The starting design was an antibody Fv with no reliably modelled position on its target, a response regulatory domain-containing protein from Alphaproteobacteria. Every structure and outcome described here reflects a computer prediction of the interface, and none was measured in a laboratory.

Target sequence: MSAPSRRPLVLLLAGDELTRRISTSCLEAFDYEVVSARTAEEAERLLLSLHATRRVDVVITDADVRDAVDGLSLASVARCLDPTVSVIYTARLPYRIPENKKVSGAPCLRTPYHGHQLVGLIGGLRLPAAGNRAA

Starting design: VH: QVQLQESGPGLVKPSETLSLTCTVSGFLSRYYSYHWVRQAPGKGLEWLGVITYFGFTHYNTPFTSRLTISVDTSKNQFSLKLSSVTAADTAVYYCARAYGRVLDHWGQGTLVTVSS VL: EIVLTQSPDFQSVTPKEKVTITCRASQSVSYYLHWYQQKPDQSPKLLIKHASTLQSGIPSRFSGSGSGTDFTLTINSLEAEDAATYYCQQAYYDDATFGQGTKLEIK

Here is the predicted structure of the unmutated complex.
Amino acid sequence: MSAPSRRPLVLLLAGDELTRRISTSCLEAFDYEVVSARTAEEAERLLLSLHATRRVDVVITDADVRDAVDGLSLASVARCLDPTVSVIYTARLPYRIPENKKVSGAPCLRTPYHGHQLVGLIGGLRLPAAGNRAA
Amino acid sequence: QVQLQESGPGLVKPSETLSLTCTVSGFLSRYYSYHWVRQAPGKGLEWLGVITYFGFTHYNTPFTSRLTISVDTSKNQFSLKLSSVTAADTAVYYCARAYGRVLDHWGQGTLVTVSS
Amino acid sequence: EIVLTQSPDFQSVTPKEKVTITCRASQSVSYYLHWYQQKPDQSPKLLIKHASTLQSGIPSRFSGSGSGTDFTLTINSLEAEDAATYYCQQAYYDDATFGQGTKLEIK
């Protein structure tokens, strides 16, 4: 990795505090910059502000967070702002997320997960030509 | 269609602060960001910085010590202050709106001359 | 610091001709490269976003291509009204950067 490249920016929506803390620590250990949110409304505000001032590279969204703004709608907004942003869904029951409500090329990760699984998924999505084509 | 209009003094003395305001028709939107770009006479476009509806800013690196951008959502305005100006700051100043980081609407521009 | 270098700086062209303008980035900007048109005494206008997506309301004679470091703006059948200066802009890095511009004049 070239030293001049900026660290990839991850927006992390996770409702569970422990999941949020552990995921953040793991991502930072692999040289990602992380901004996290507990609610989808907070995450959307951050997404809109961060994306306007810099580029958000990865959105990790908790599909189990539901209120006026939810984890599925957050992913849709992110792809409207940047059609190639990497998106990962997390959920207790990934199979319950309707396929037609997911953005393309976005894997789902079952909670609870190990942080290295998240890092591995991001790496796969960001590989040239190969990482996103299976989706 | 959104319209943006720059306003402010057209003449500023060296070492003083250049101050401009952009008024946005309708409402400032949480889904857009608001930018300042300038163009010295006969020269190209130079991006100065951005502010969001929520007050987040980023300034182009050469300007970080002199530039302040602010927003007033109640007045549908955002503003530029550039301190310690010199003749090199003489330019047409544009405000612009962006979706993502794509500048899709521009004001008509206002010439600011820095002269003693 | 990222530099966008446009070619040519200036071109005098005949109506109906195909015109190609290039923009080269000193580092990869992926496809986060946008094109603007500025007619004399006017503000810039967005033409192409994300390297190749034509902005609504822009004539189909304009097109864009490229990714990474090499990008091209093409005008397939030049009209007299296309006399303008054209700028590329990268939005991959935090500081947005414009190219130096390409001025087109009509013969």

Binder residues are marked HC (heavy chain) or LC (light chain) and numbered sequentially along each chain, without an antibody numbering scheme. Each mutant was compared with the parent sequence, meaning the best design up to that point.

## Mutant 1

HC R30Y together with LC Y32R reduced predicted binding. The replacements traded a positive charge for an aromatic ring in CDR-H1 and did the reverse in CDR-L1. Neither design had a dependable pose, so contacts could not explain the result.

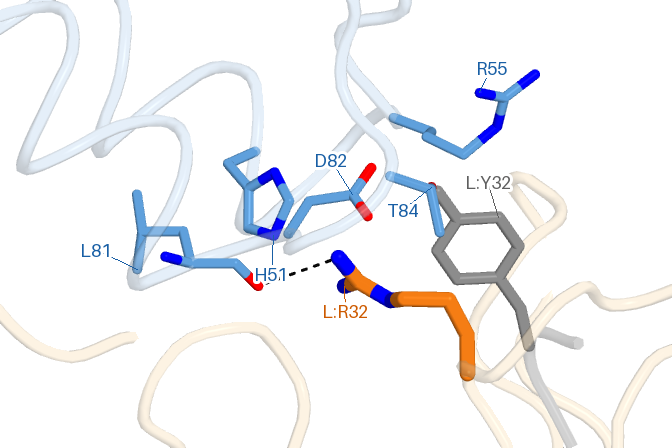
LC Y32R, with the old side chain in gray, the new one in orange, and target H51, R55, L81, D82 and T84 in blue. Here and below, any dashes link polar atoms that lie close in one sampled model; a bond that most other predictions lack is treated as absent in the text.

## Mutant 2

HC H58Q ranked lower than the parent sequence. A flexible amide replaced the imidazole ring in CDR-H2, but the antibody's placement remained uncertain, as did the cause.

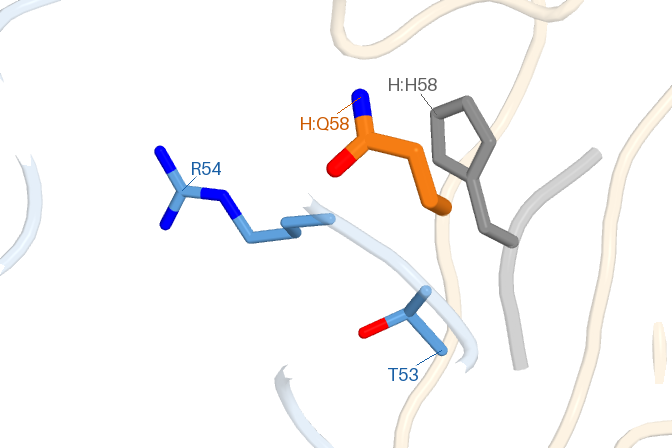
HC H58Q beside target T53 and R54.

## Mutant 3

With HC F56I and HC T57G, computed binding went down. CDR-H2 lost an aromatic ring and gained a flexible glycine, and there was still no settled interface to interpret.

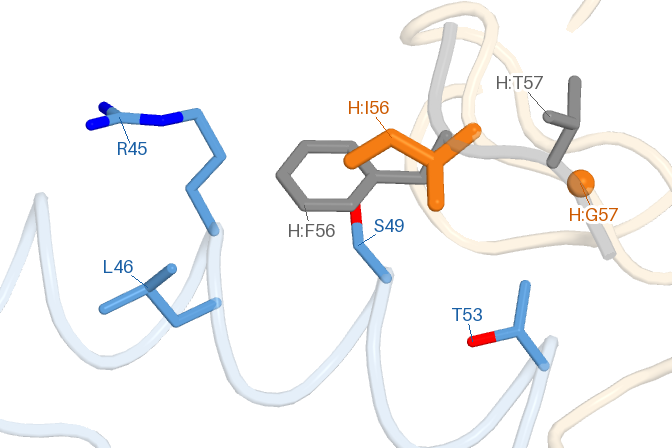
HC F56I and HC T57G with target R45, L46, S49 and T53.

## Mutant 4

HC F56L alone gave a poorer predicted binder. Leucine kept the position hydrophobic but left the pose unresolved. The starting design remained the parent sequence.

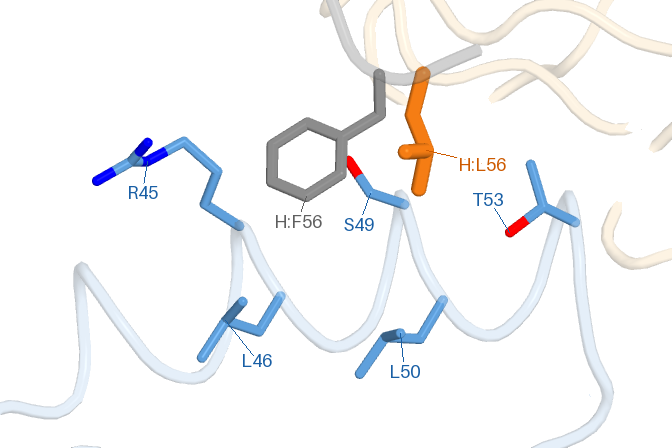
HC F56L with target R45, L46, S49, L50 and T53.

## Mutant 5

HC Y99L improved predicted binding and was carried forward. The antibody now took up a defined position, with this CDR-H3 leucine resting against L81 on a target helix. A compact aliphatic side chain probably suited that hydrophobic neighbour better than the larger, hydroxyl-bearing tyrosine.

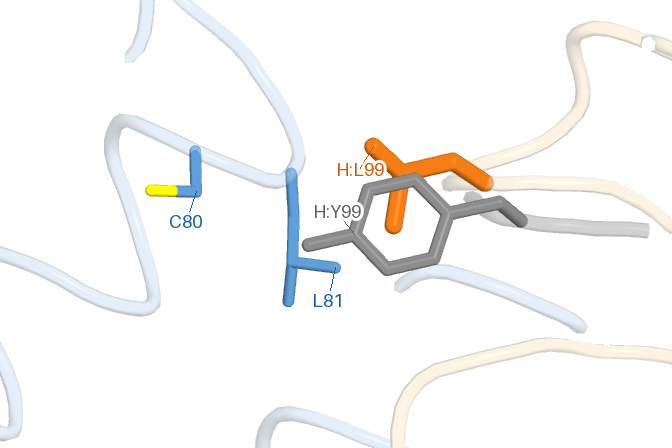
HC Y99L near target C80 and L81.

## Mutant 6

The modelled interface improved with HC F56T and HC H58G, and both entered the parent sequence. The old rings had lain against target S49 and T53, respectively, whereas the smaller residues only grazed that helix. HC T52 also lost its contact with target S49, but HC S33 gained packing against target A52, and HC R101 against target H51.

Less bulk in CDR-H2 may have let the neighbouring loops sit more snugly. Neither replacement could be credited alone, and other residues at these positions had ranked lower in the starting design.

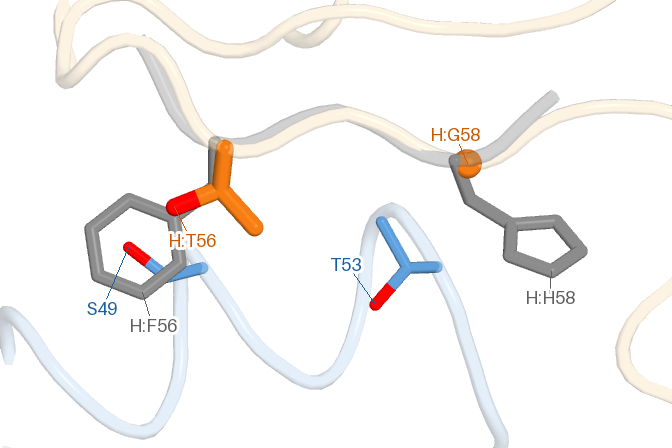
HC F56T and HC H58G beside target S49 and T53.

## Mutant 7

HC R101F sent computed binding sharply down. The CDR-H3 arginine had rested along target H51 and A52, and with phenylalanine the antibody could no longer be placed reliably. A rigid, nonpolar ring was apparently no substitute for a long, flexible side chain with a charged tip.

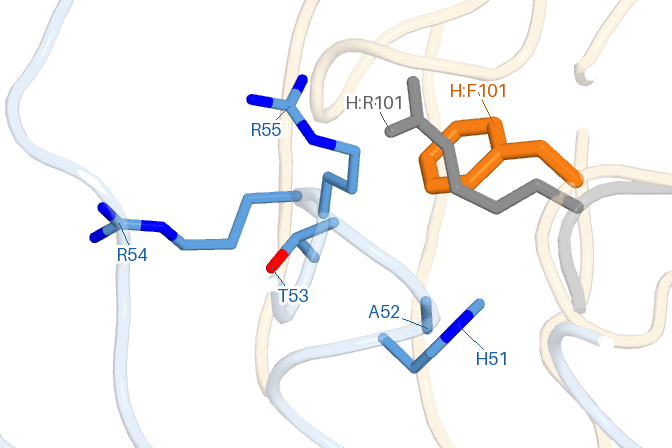
HC R101F laid onto the earlier design's pose, with target H51, A52, T53, R54 and R55.

## Mutant 8

The mutant combining HC G100N and LC D94E ranked far lower. In the parent sequence, the glycine had brushed target H51 and L81, while the aspartate had formed a salt bridge with target R6 and lain against target R54. The mutant had no dependable pose. Asparagine may have crowded CDR-H3, or the longer glutamate may have misplaced its charge, but the effects were not separated.

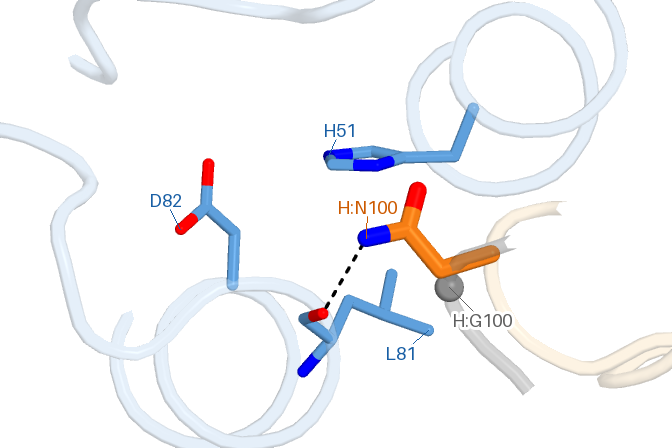
HC G100N near target H51, L81 and D82.

## Mutant 9

HC F54Y left predicted binding essentially unchanged, and the parent sequence was kept. Tyrosine preserved the phenylalanine's packing against target R45 and also reached target L48, while HC R101 lost contact with target H51. The added hydroxyl seemed tolerated, without net benefit.

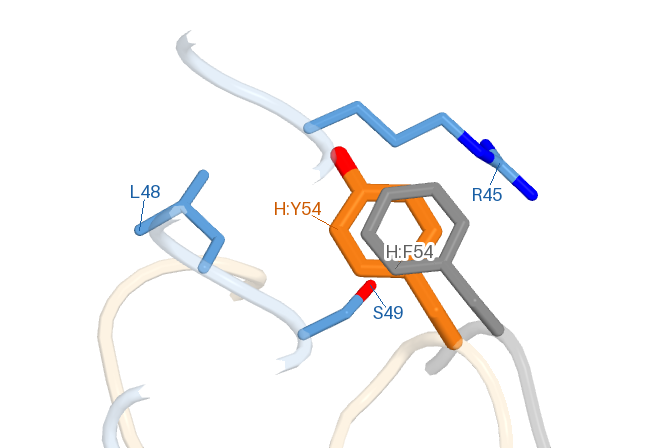
HC F54Y with target R45, L48 and S49.

## Mutant 10

HC F54H was a much poorer predicted binder. Histidine only skimmed target R45, which phenylalanine had lain against. Also lost were the backbone hydrogen bond between LC Y92 and target R55, and the packing of LC D94 against target R54 and HC R101 against target H51.

A new hydrogen bond from HC T56 to target S49 and contact between HC R101 and target R54 did not compensate. Given the tolerance for tyrosine, this suggested that the aliphatic stem of target R45 favored a larger, more hydrophobic ring than histidine's.

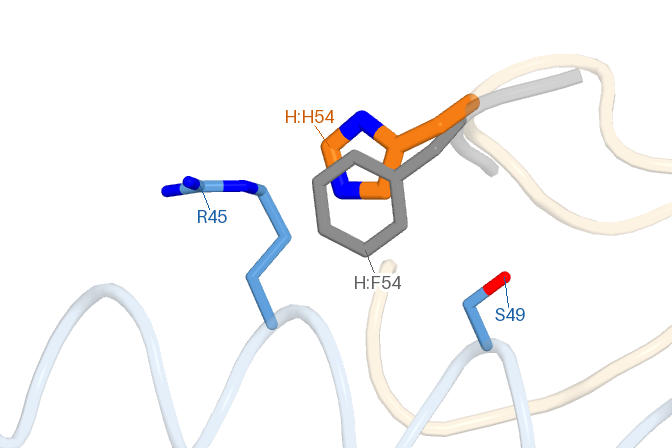
HC F54H beside target R45 and S49.

## Mutant 11

Computed binding went up with LC A96L, which joined the parent sequence. Neither alanine nor leucine at this CDR-L3 position touched the target consistently, but HC R101 gained packing against target R54. The benefit was presumably indirect, perhaps through firmer support for the binding loops.

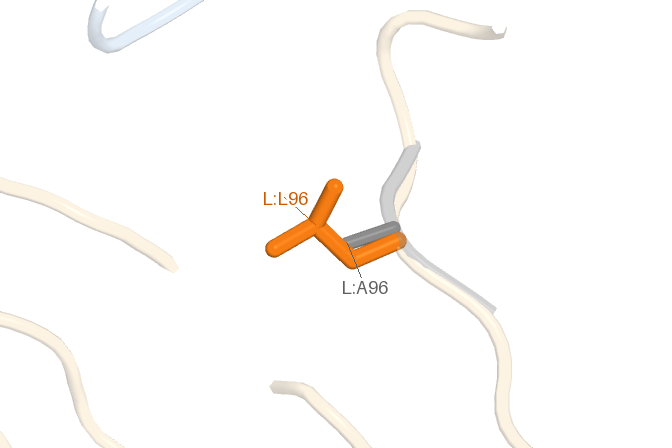
LC A96L, with no target residue close enough to be drawn.

## Mutant 12

Predicted binding was greatly reduced by HC G100K with LC Y32R. The tyrosine had nestled against target R55 and D82 and hydrogen-bonded to target D82 and T84, and the glycine had lightly met target H51 and L81. The mutant's placement was uncertain. Losing the ring and hydroxyl, crowding the glycine site, or adding positive charge near target R55 could each have contributed.

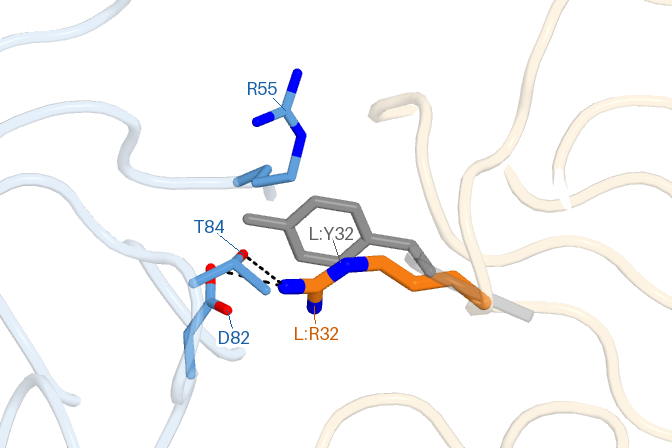
LC Y32R with target R55, D82 and T84.

## Mutant 13

The modelled interface deteriorated with HC Y31N. The CDR-H1 tyrosine had leaned on target L48, which asparagine scarcely reached. The short, polar amide probably covered this hydrophobic side chain less well.

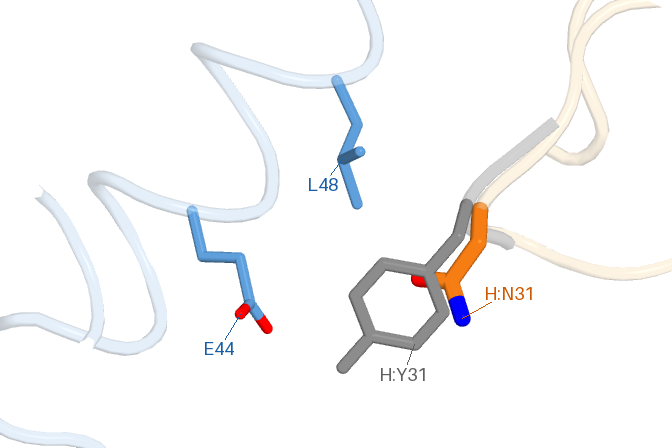
HC Y31N near target E44 and L48.

## Mutant 14

HC S33D with HC V50L ranked far below the parent sequence. Both original residues had sat against target A52. Leucine kept that contact, but aspartate lost it and only grazed target L48. HC Y31 gained a hydrogen bond to target E44, while LC D94 lost its packing against target R54. A carboxylate may have been costly beside these nonpolar helix residues, although a contribution from the bulkier leucine could not be excluded.

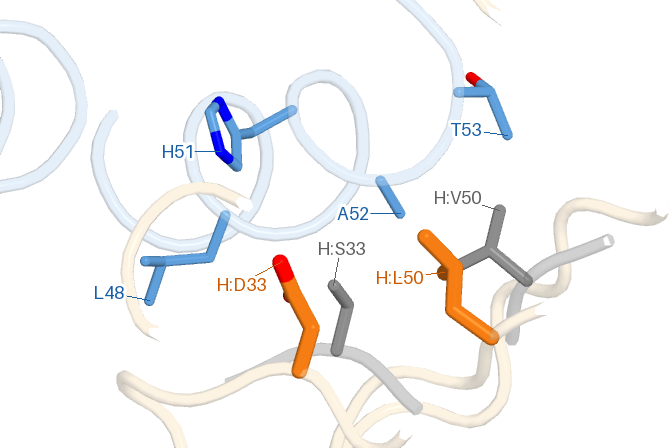
HC V50L and HC S33D with target L48, H51, A52 and T53.

## Mutant 15

With HC S33R, computed binding went down steeply. Serine had fitted against target A52, whereas arginine left no trustworthy pose, probably because the space was too tight for a long, charged side chain.

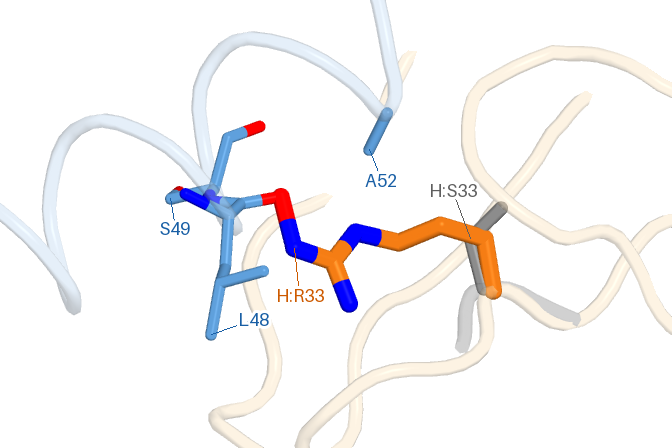
HC S33R near target L48, S49 and A52.

## Mutant 16

HC S33V made a far poorer predicted binder. Valine still met target A52, but HC F54 lost packing against target L48 and LC Y92 lost a hydrogen bond to target R55. As with aspartate and arginine, extra bulk may have disturbed the overall fit; loss of the serine hydroxyl could also have mattered.

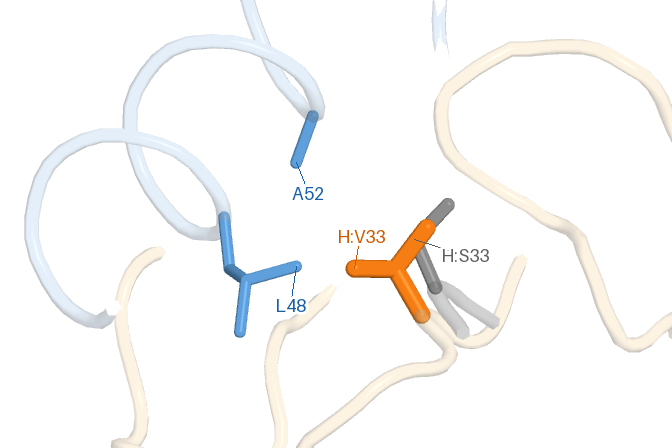
HC S33V beside target L48 and A52.

## Mutant 17

HC V102S with LC D94R reduced predicted binding. HC position 102 made no consistent target contact before or after. The LC aspartate had lain against target R54, whereas arginine merely brushed target T53, and HC R101 also lost its hold on target R54. Charge reversal near target R6 and R54 was a plausible cause, though an indirect effect of the HC replacement remained possible.

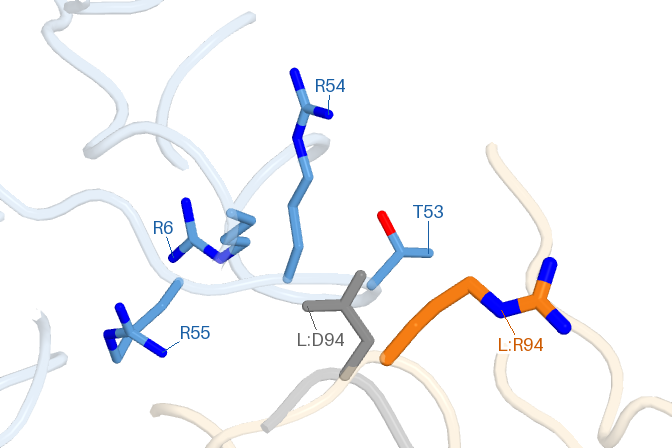
LC D94R with target R6, T53, R54 and R55.

## The final design and what the target favors

Mutant 11 was the best design overall and ranked far higher than the start. It carried HC F56T, HC H58G, HC Y99L and LC A96L, and its interface was predicted with confidence.

Final design: VH: QVQLQESGPGLVKPSETLSLTCTVSGFLSRYYSYHWVRQAPGKGLEWLGVITYFGTTGYNTPFTSRLTISVDTSKNQFSLKLSSVTAADTAVYYCARALGRVLDHWGQGTLVTVSS VL: EIVLTQSPDFQSVTPKEKVTITCRASQSVSYYLHWYQQKPDQSPKLLIKHASTLQSGIPSRFSGSGSGTDFTLTINSLEAEDAATYYCQQAYYDDLTFGQGTKLEIK

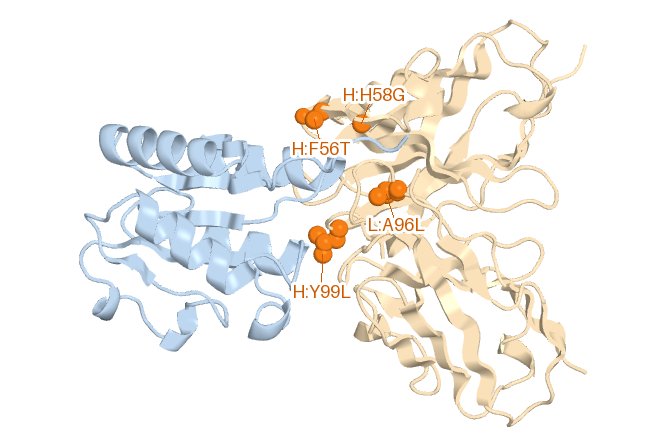
The whole final complex, with the target in pale blue, the binder in pale orange and side chains that differ from the start as orange spheres.

Along the target helix spanning E44 to T53, the predictions favored large aromatic rings at HC 31 and HC 54, covering target L48 and R45, with either phenylalanine or tyrosine at HC 54. They favored a small serine at HC 33, meeting target A52 alongside HC V50, and the compact pairing of HC T56, against target S49, with HC G58. HC R30 added a salt bridge to target E44. In CDR-H3, they favored leucine at HC 99 against target L81, glycine at HC 100, and a flexible arginine at HC 101 along target A52 to R54.

The modelled LC held the target's loops. LC Y32 supplied a ring and hydrogen bonds around target R55, D82 and T84, LC Y92 hydrogen-bonded to target R55, LC H50 met target P83, and acidic LC D94 lay against target R54. Leucine was preferred to alanine at LC 96 despite making no steady target contact.

The predictions argued against bulk or charge at HC 33, smaller polar residues at HC 31 or HC 54, and phenylalanine at HC 101. Less certainly, since the evidence came from paired replacements, they also disfavored enlarging HC G100 or placing positive charge at LC 32 or LC 94, beside the target's own arginines.